The starting design was a nanobody of 118 residues, set against a GYF domain-containing protein from Planctomycetota. All structures and binding outcomes described here were predicted from models of the interface, not measured.

Target sequence: MSADWFFMKKGFLGSKKIGPIAESDFLHRIEKGEISPETMVSSTSKTHGHWVHLREIRAGVKFWNKTHPKATVTSDPPSSSHPEAPPRSQ

Starting binder: QVQLVETGGGLVQPGGSLKLSCAASGSSFSRYSTGWYRQAPGKQRELVATMAISGDTVSEDSVKGRFTISRDNAKNTVYLQMNSLKPEDTAVYYCNALRLAYEIEDYWGQGTQVTVSS

The two are predicted to dock like this:
Amino acid sequence: MSADWFFMKKGFLGSKKIGPIAESDFLHRIEKGEISPETMVSSTSKTHGHWVHLREIRAGVKFWNKTHPKATVTSDPPSSSHPEAPPRSQ
Amino acid sequence: QVQLVETGGGLVQPGGSLKLSCAASGSSFSRYSTGWYRQAPGKQRELVATMAISGDTVSEDSVKGRFTISRDNAKNTVYLQMNSLKPEDTAVYYCNALRLAYEIEDYWGQGTQVTVSS
Repeated sequence: MSADWFFMKKGFLGSKKIGPIAESDFLHRIEKGEISPETMVSSTSKTHGHWVHLREIRAGVKFWNKTHPKATVTSDPPSSSHPEAPPRSQ
Repeated sequence: QVQLVETGGGLVQPGGSLKLSCAASGSSFSRYSTGWYRQAPGKQRELVATMAISGDTVSEDSVKGRFTISRDNAKNTVYLQMNSLKPEDTAVYYCNALRLAYEIEDYWGQGTQVTVSS
């Protein structure tokens, strides 16, 4: 079985590396919100061992948006420059 | 089309420090997940530390607290500060840049040797 996903889970004393887990378990944790677009994840087959945010993985963002329609994020990484500055908060 | 060049390797005593640099040309590091990997003789290449596009970092447990990855976007350079070096840190260190948007873009440098020996 290809259990090749890892993710960093925030804990009381810092981040903890979880894995390897199978892709089905990985997707389930995305659905539950344990893995979110900000979560650092790694896969030998999908990220070539790099640790990246889930939002940098197009398929992962697509699954997040499908399972969290009220908290969607951009499917592409923020690699393009847009001229519009973000508005000030408040 | 991105080219990565590592510098800063060398021979250092146990307990010493070394700072590796990885300069990129052809594109900006700010568009990539970046990282440092190492390969000791007879061993598989292993992760040392990575930095996501956001700047957030992950380090392997064996180097946590001793090695720090950083990035200077103005100089288009990624660094690895290595402190409290041990003989087991001896390896060729490689810089890597990765982007996963539409196609995988995966670039590697040629590596720089770090030798920790008395």

Residues are numbered sequentially along each chain, not by an antibody scheme. The binder sat against a target loop, where its S33, Y37 and N96 hydrogen-bonded to target H50 and its L98 lay against target T47 and H50. CDR2 covered target M8, M40, W51, H53 and E56, while CDR3 also reached target H48, V52 and R58. This design was the first running best.

## Mutant 1: position 52

The edit was A to Y at position 52, in CDR2, where alanine rested against target M40 and H53. The variant's predicted affinity was far lower than that of the running best. No reliable pose emerged, perhaps because an aromatic ring could not fit where a methyl group had been.

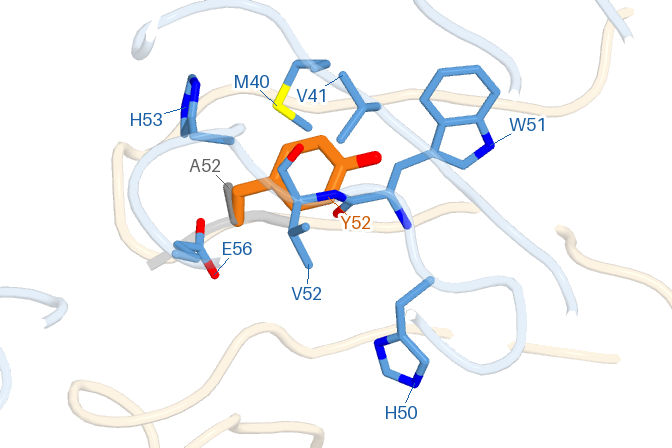
A to Y at position 52, laid onto the earlier pose, with the old side chain gray, the new one orange and target residues including M40 and H53 blue. Here and below, any dashes link polar atoms that lie close in one sampled model; the text goes by what most predictions agree on, which may be fewer bonds.

## Mutant 2: position 103

E to G at position 103 removed a CDR3 side chain that had no lasting target contact. Computationally, this binder bound more favorably than the running best, and the edit was kept. Glycine made no steady contact either, but the pose shifted: binder L100 reached target I57, while binder D56 and Y102 stopped packing against target H53 and R58, respectively. Added flexibility or the loss of a charge may have let the loop settle differently.

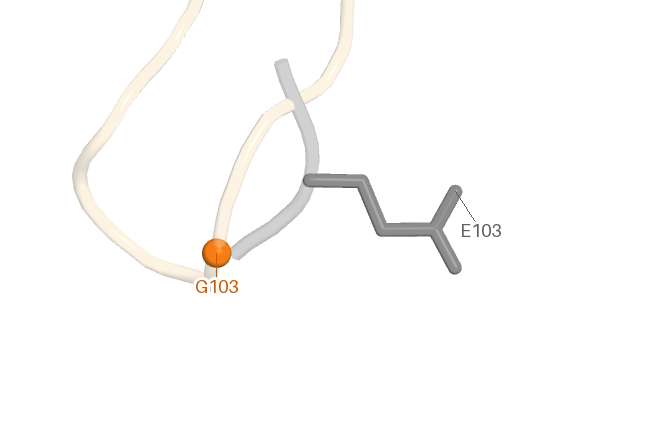
E to G at position 103, with no target residue near enough to draw.

## Mutant 3: positions 53 and 56

I to R at position 53 came with D to V at position 56, both in CDR2. The isoleucine had leaned on target E56, and the aspartate had touched target M40 and hydrogen-bonded to target H53. With both in place, predicted binding fell. Arginine stayed against E56 and formed a salt bridge to target D76, while valine kept only M40. A branched, nonpolar residue beside H53 may have cost more than the bridge returned, though the edits were not separated.

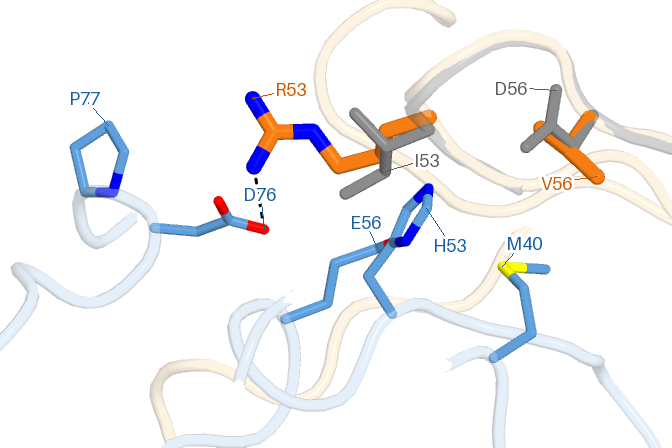
I to R at position 53 and D to V at position 56, with the old binder laid onto the new pose, near target M40, H53, E56 and D76.

## Mutant 4: positions 52 and 53

A to R at position 52 and I to N at position 53 replaced residues lying against target M40 and E56, respectively. Modelled affinity was much lower than that of the running best. The binder could not be placed with confidence. Crowding at position 52 would fit the tyrosine result, but the asparagine may also have contributed.

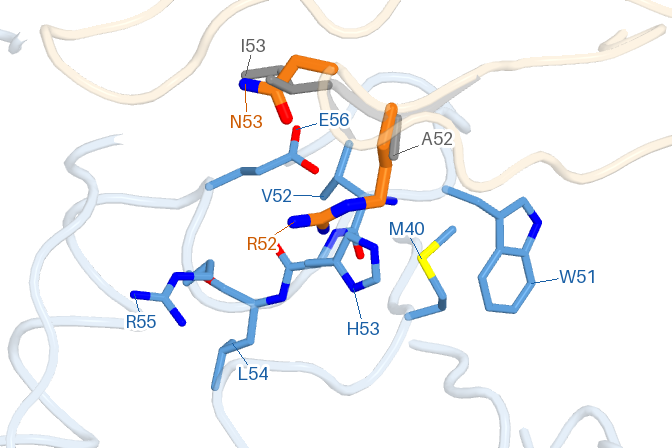
A to R at position 52 and I to N at position 53, laid onto the earlier pose, near target M40, H53 and E56.

## Mutant 5: positions 53 and 101

I to Y at position 53 was paired with A to D at position 101, in CDR3. Both old residues met target E56, isoleucine by packing and alanine by a hydrogen bond between backbones. Computationally, this binder bound far less favorably than the running best. It had no dependable pose. The ring's bulk, or a new negative charge near E56, could have been responsible.

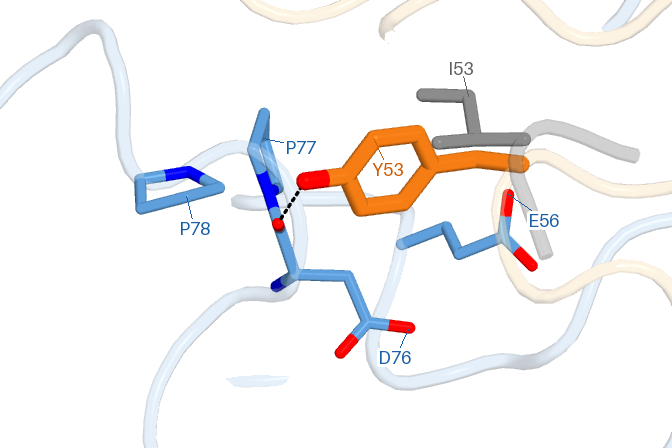
I to Y at position 53, near target E56, D76 and P77.

## Mutant 6: position 98

L to F at position 98 enlarged a CDR3 residue seated on target T47 and H50. With phenylalanine in place, predicted binding fell. The ring also reached target V52, but the binder moved. Despite gains elsewhere, its S33 and Y37 lost hydrogen bonds to target H50 and the H48 backbone, suggesting that the extra bulk displaced well-placed neighbors.

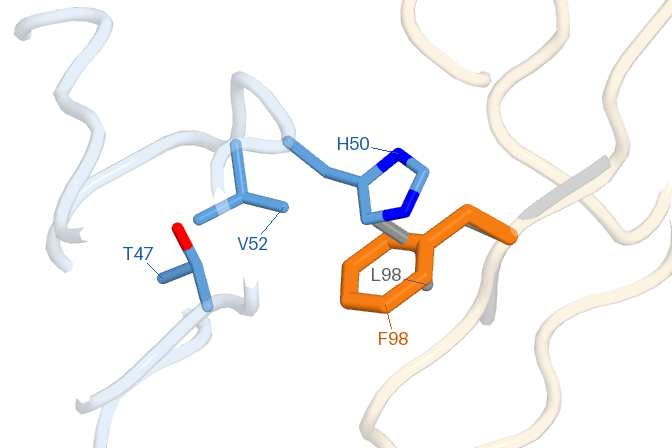
L to F at position 98, with the old binder laid onto the new pose, near target T47, H50 and V52.

## Mutant 7: positions 56 and 102

The edits were D to N at position 56, which contacted target M40 and H53, and Y to K at position 102, a CDR3 site then without a steady partner. Predicted affinity was about the same as that of the running best, and neither edit was kept. In a shifted pose, asparagine retained M40 but lost the H53 hydrogen bond, and lysine grazed target R58. That bond may have been dispensable, or its loss offset.

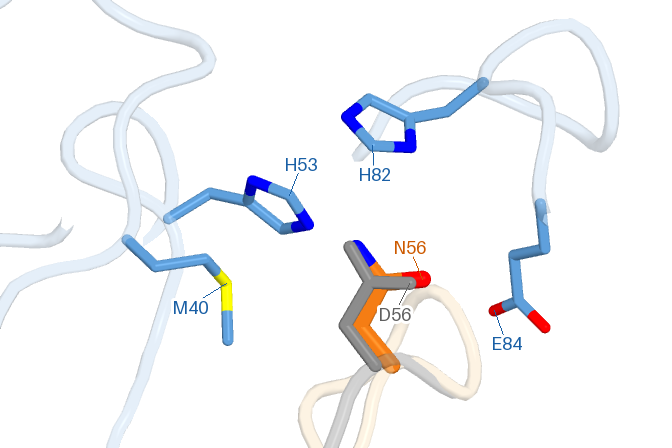
D to N at position 56, near target M40 and H53.

## Mutant 8: positions 53 and 99

I to R at position 53, beside target E56, was combined with R to D at position 99, a CDR3 site with no stable target contact. Computationally, the mutant bound more favorably than the running best, and both edits were carried forward. The new arginine formed a salt bridge to target D76, while the aspartate found no partner. Binder E60 paired with target K17, and binder L100 moved from target T47 and I57 to V52 and E56. Charge pairing plausibly helped, although an indirect effect of position 99 could not be excluded.

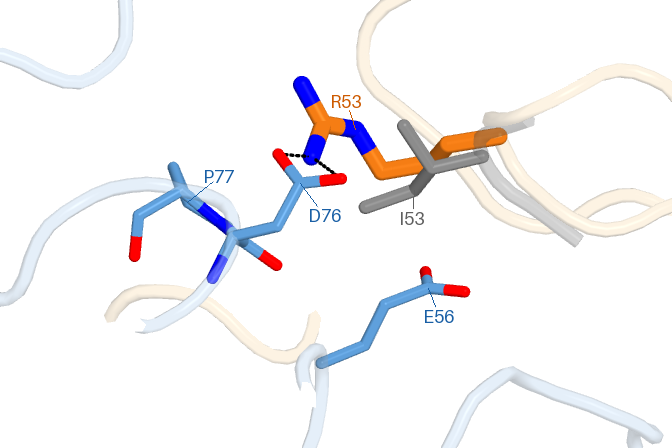
I to R at position 53, near target E56, D76 and P77.

## Mutant 9: positions 34 and 106

T to M at position 34 changed a CDR1 residue that only brushed target H50, and D to S at position 106 changed a CDR3 residue hydrogen-bonded to target H48. With these in place, predicted binding rose, and the mutant became the running best. Methionine remained marginal, whereas serine kept the hydrogen bond and also nestled against H48, as did binder L98. A small neutral residue may have allowed a closer fit, but neither edit was tested alone.

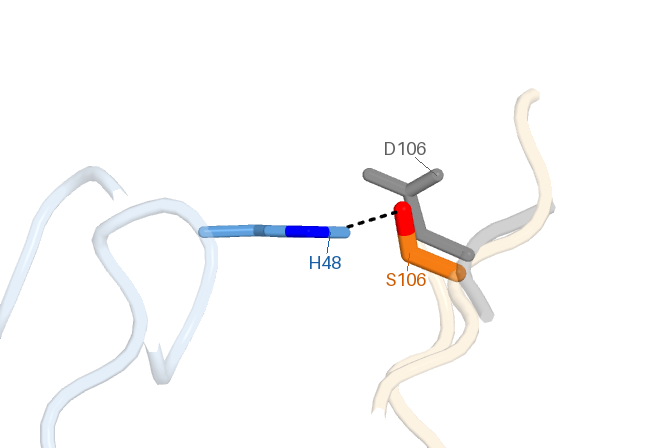
D to S at position 106, beside target H48.

## Mutant 10: position 100

L to S at position 100 shortened a CDR3 side chain lying across target V52 and E56. The variant's predicted affinity was far below that of the running best. Serine hydrogen-bonded to the E56 backbone but left V52, and in the shifted pose binder L98 and I104 came away from target H48. The new bond apparently could not replace leucine's nonpolar surface.

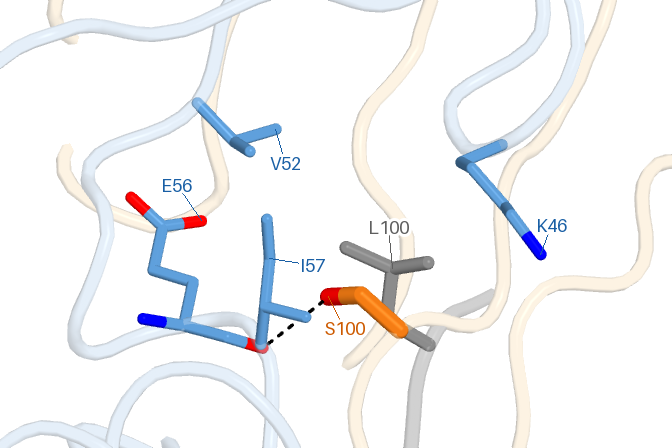
L to S at position 100, near target V52, E56 and I57.

## Mutant 11: positions 50 and 98

T to V at position 50, in CDR2, accompanied L to F at position 98. Threonine had touched target H50 and hydrogen-bonded to the target W51 backbone, while leucine had covered target T47, H48 and H50. Computationally, the pair bound much less favorably than the running best. No trustworthy pose remained. Phenylalanine had already fared poorly, and losing threonine's hydroxyl probably added to the cost.

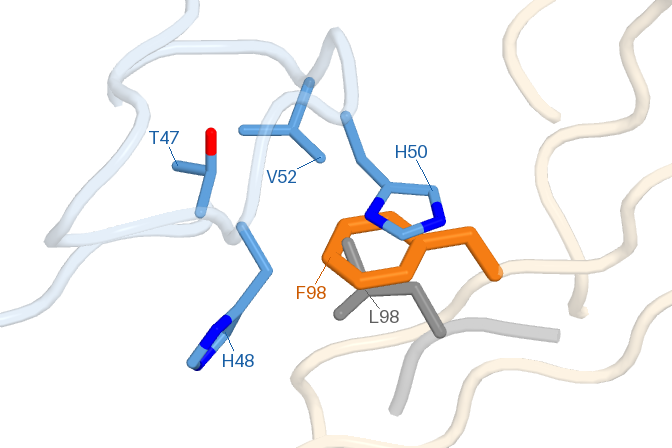
L to F at position 98, near target T47, H48 and H50.

## Mutant 12: position 98

L to I at position 98 changed the shape, but not the size, of the residue on target T47, H48 and H50. With isoleucine in place, modelled binding fell. It no longer reached H48, and binder I104 exchanged target K46 for T47. Taken with phenylalanine, this suggested a site sensitive to shape as well as hydrophobicity.

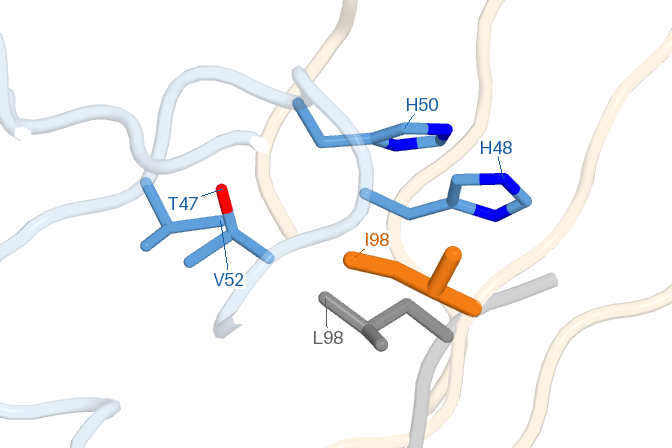
L to I at position 98, near target T47, H48 and H50.

## Mutant 13: position 33

S to P at position 33 replaced a CDR1 serine that lay against target H50 and hydrogen-bonded to it. Predicted affinity was far lower than that of the running best. Proline met target V52 instead, and binder A101 lost its backbone hydrogen bond to target R58. A new salt bridge from binder R53 to target E56 seemingly could not make up for the lost hold on H50.

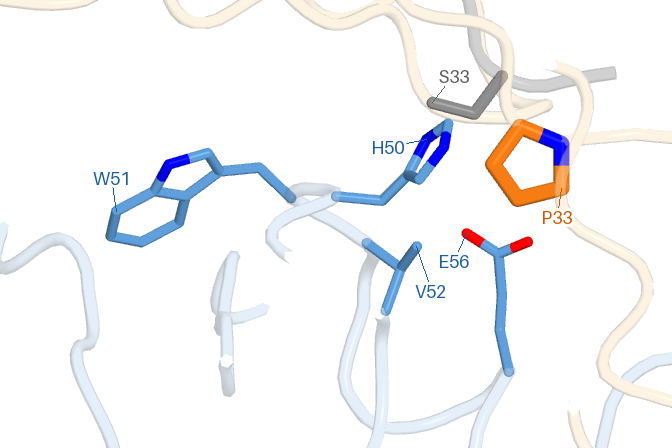
S to P at position 33, near target H50 and V52.

## Mutant 14: position 50

T to V at position 50 now came alone, at the residue that met target H50 and the W51 backbone. Computationally, this binder bound far less favorably than the running best. Its pose was uncertain. Valine closely matches threonine but has a methyl in place of the hydroxyl, so the backbone hydrogen bond was probably what mattered.

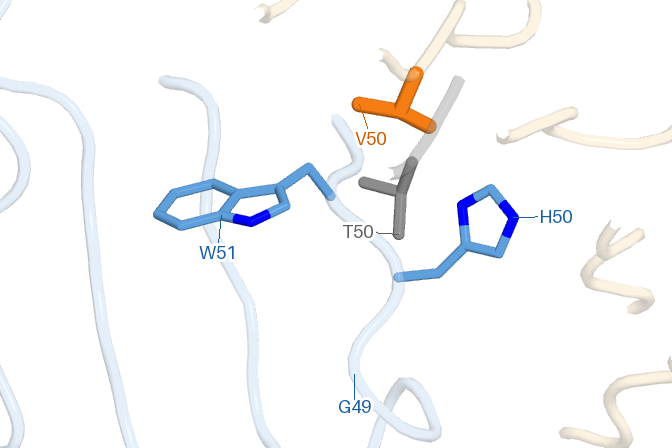
T to V at position 50, near target G49, H50 and W51.

## Mutant 15: position 33

S to T at position 33 added a methyl group to the serine bonded to target H50. With threonine in place, predicted binding fell sharply. It touched target H50 and V52 without making that hydrogen bond, and binder T50 switched its own bond from the target W51 backbone to H50. A hydroxyl evidently was not enough, and likely needed room to point toward the histidine.

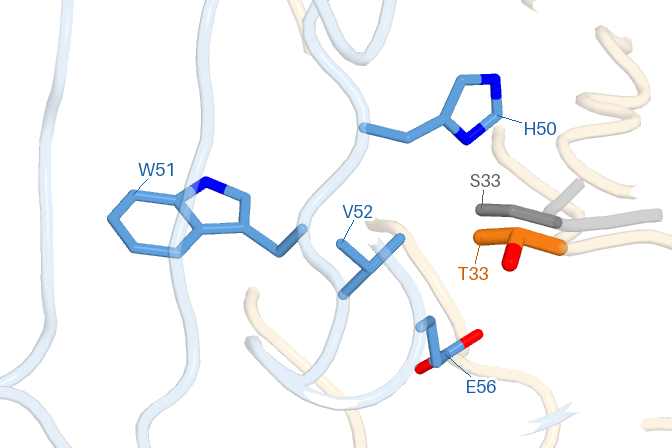
S to T at position 33, near target H50, W51 and V52.

## Mutant 16: positions 100 and 107

L to N at position 100, against target V52 and E56, came with Y to L at position 107, a CDR3 site lacking steady contact. Computed affinity was much lower than that of the running best. Asparagine kept only E56, while target H48 lost its packing with binder I104 and its hydrogen bond to binder S106. The resemblance to the serine mutant pointed to position 100, without clearing position 107.

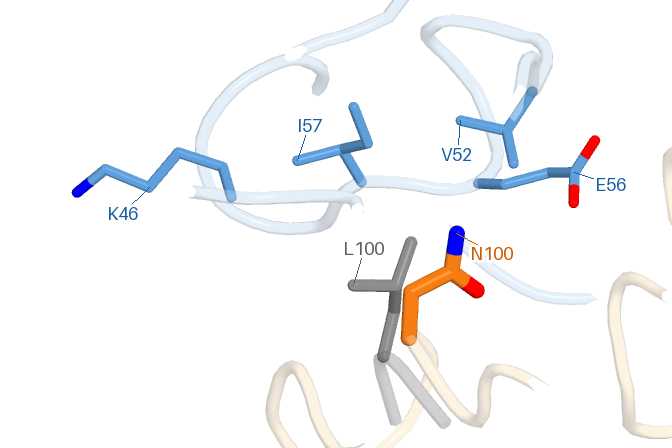
L to N at position 100, near target V52 and E56.

## Mutant 17: position 104

I to Y at position 104 altered a CDR3 residue resting on target K46 and H48. Computationally, the mutant bound less favorably than the running best. Tyrosine kept K46, reached target I57 and made a backbone hydrogen bond to H48, but binder A101 and S106 lost their bonds to target R58 and H48. Accommodating the ring may have pulled the loop out of place.

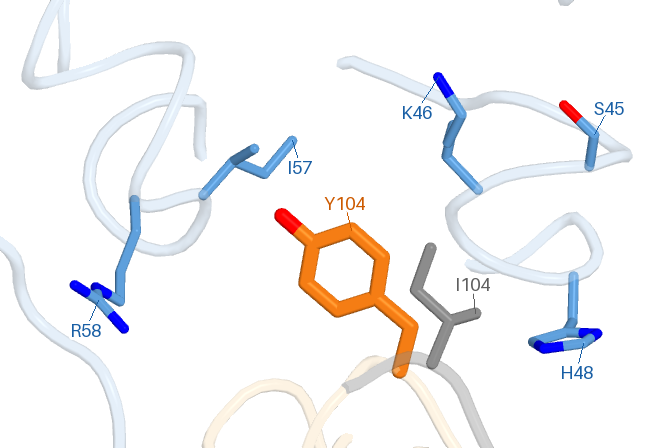
I to Y at position 104, near target K46, H48, I57 and R58.

## Mutant 18: positions 34 and 103

M to R at position 34, at the fringe of target H50, was joined by G to S at position 103, which had no regular partner. With both in place, predicted binding fell. Neither site changed its contacts, and binder Y102 gained one with target H82, so the contacts did not explain the result.

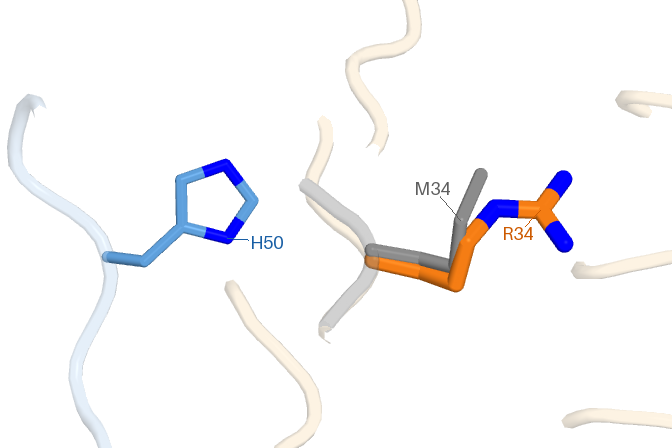
M to R at position 34, near target H50.

## The overall best and the target's preferences

Mutant 9 was the overall best, with a confidently modelled interface and far better predicted binding than the start. It carried T to M at position 34, I to R at position 53, R to D at position 99, E to G at position 103 and D to S at position 106.

Final binder: QVQLVETGGGLVQPGGSLKLSCAASGSSFSRYSMGWYRQAPGKQRELVATMARSGDTVSEDSVKGRFTISRDNAKNTVYLQMNSLKPEDTAVYYCNALDLAYGIESYWGQGTQVTVSS

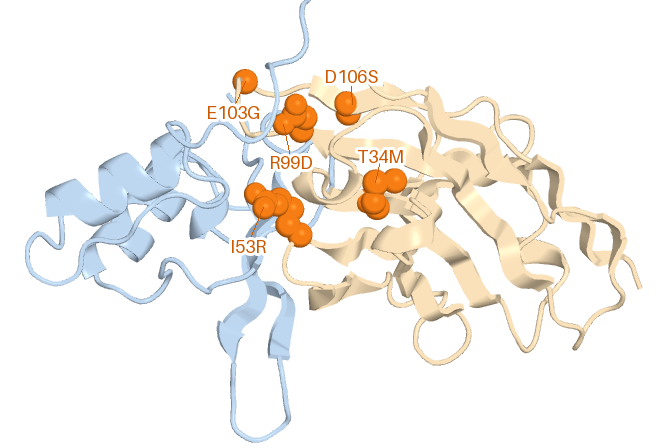
The final complex, with the target pale blue, the binder pale orange and side chains that differ from the start as orange spheres.

The predictions favored a close fit around the target loop from K46 to H53. Small hydroxyl side chains anchored it, with binder S33 bonded to target H50 and binder T50 to the target W51 backbone. Aliphatic residues supplied the packing: binder L98 on target T47, H48 and H50, binder L100 on target V52 and E56, and binder I104 on target K46 and H48. Binder Y37, S54, V58, E60 and N96 also made contacts but were never varied.

Glycine was favored at binder position 103, as was a small residue at 52. Arginine at 53, facing target D76, and serine at 106, against target H48, belonged to the best design, though each arrived with another edit. The predictions argued against added bulk at binder positions 52, 98 and 104, polar replacements at 100, and even conservative substitutions at 33, 50 and 98.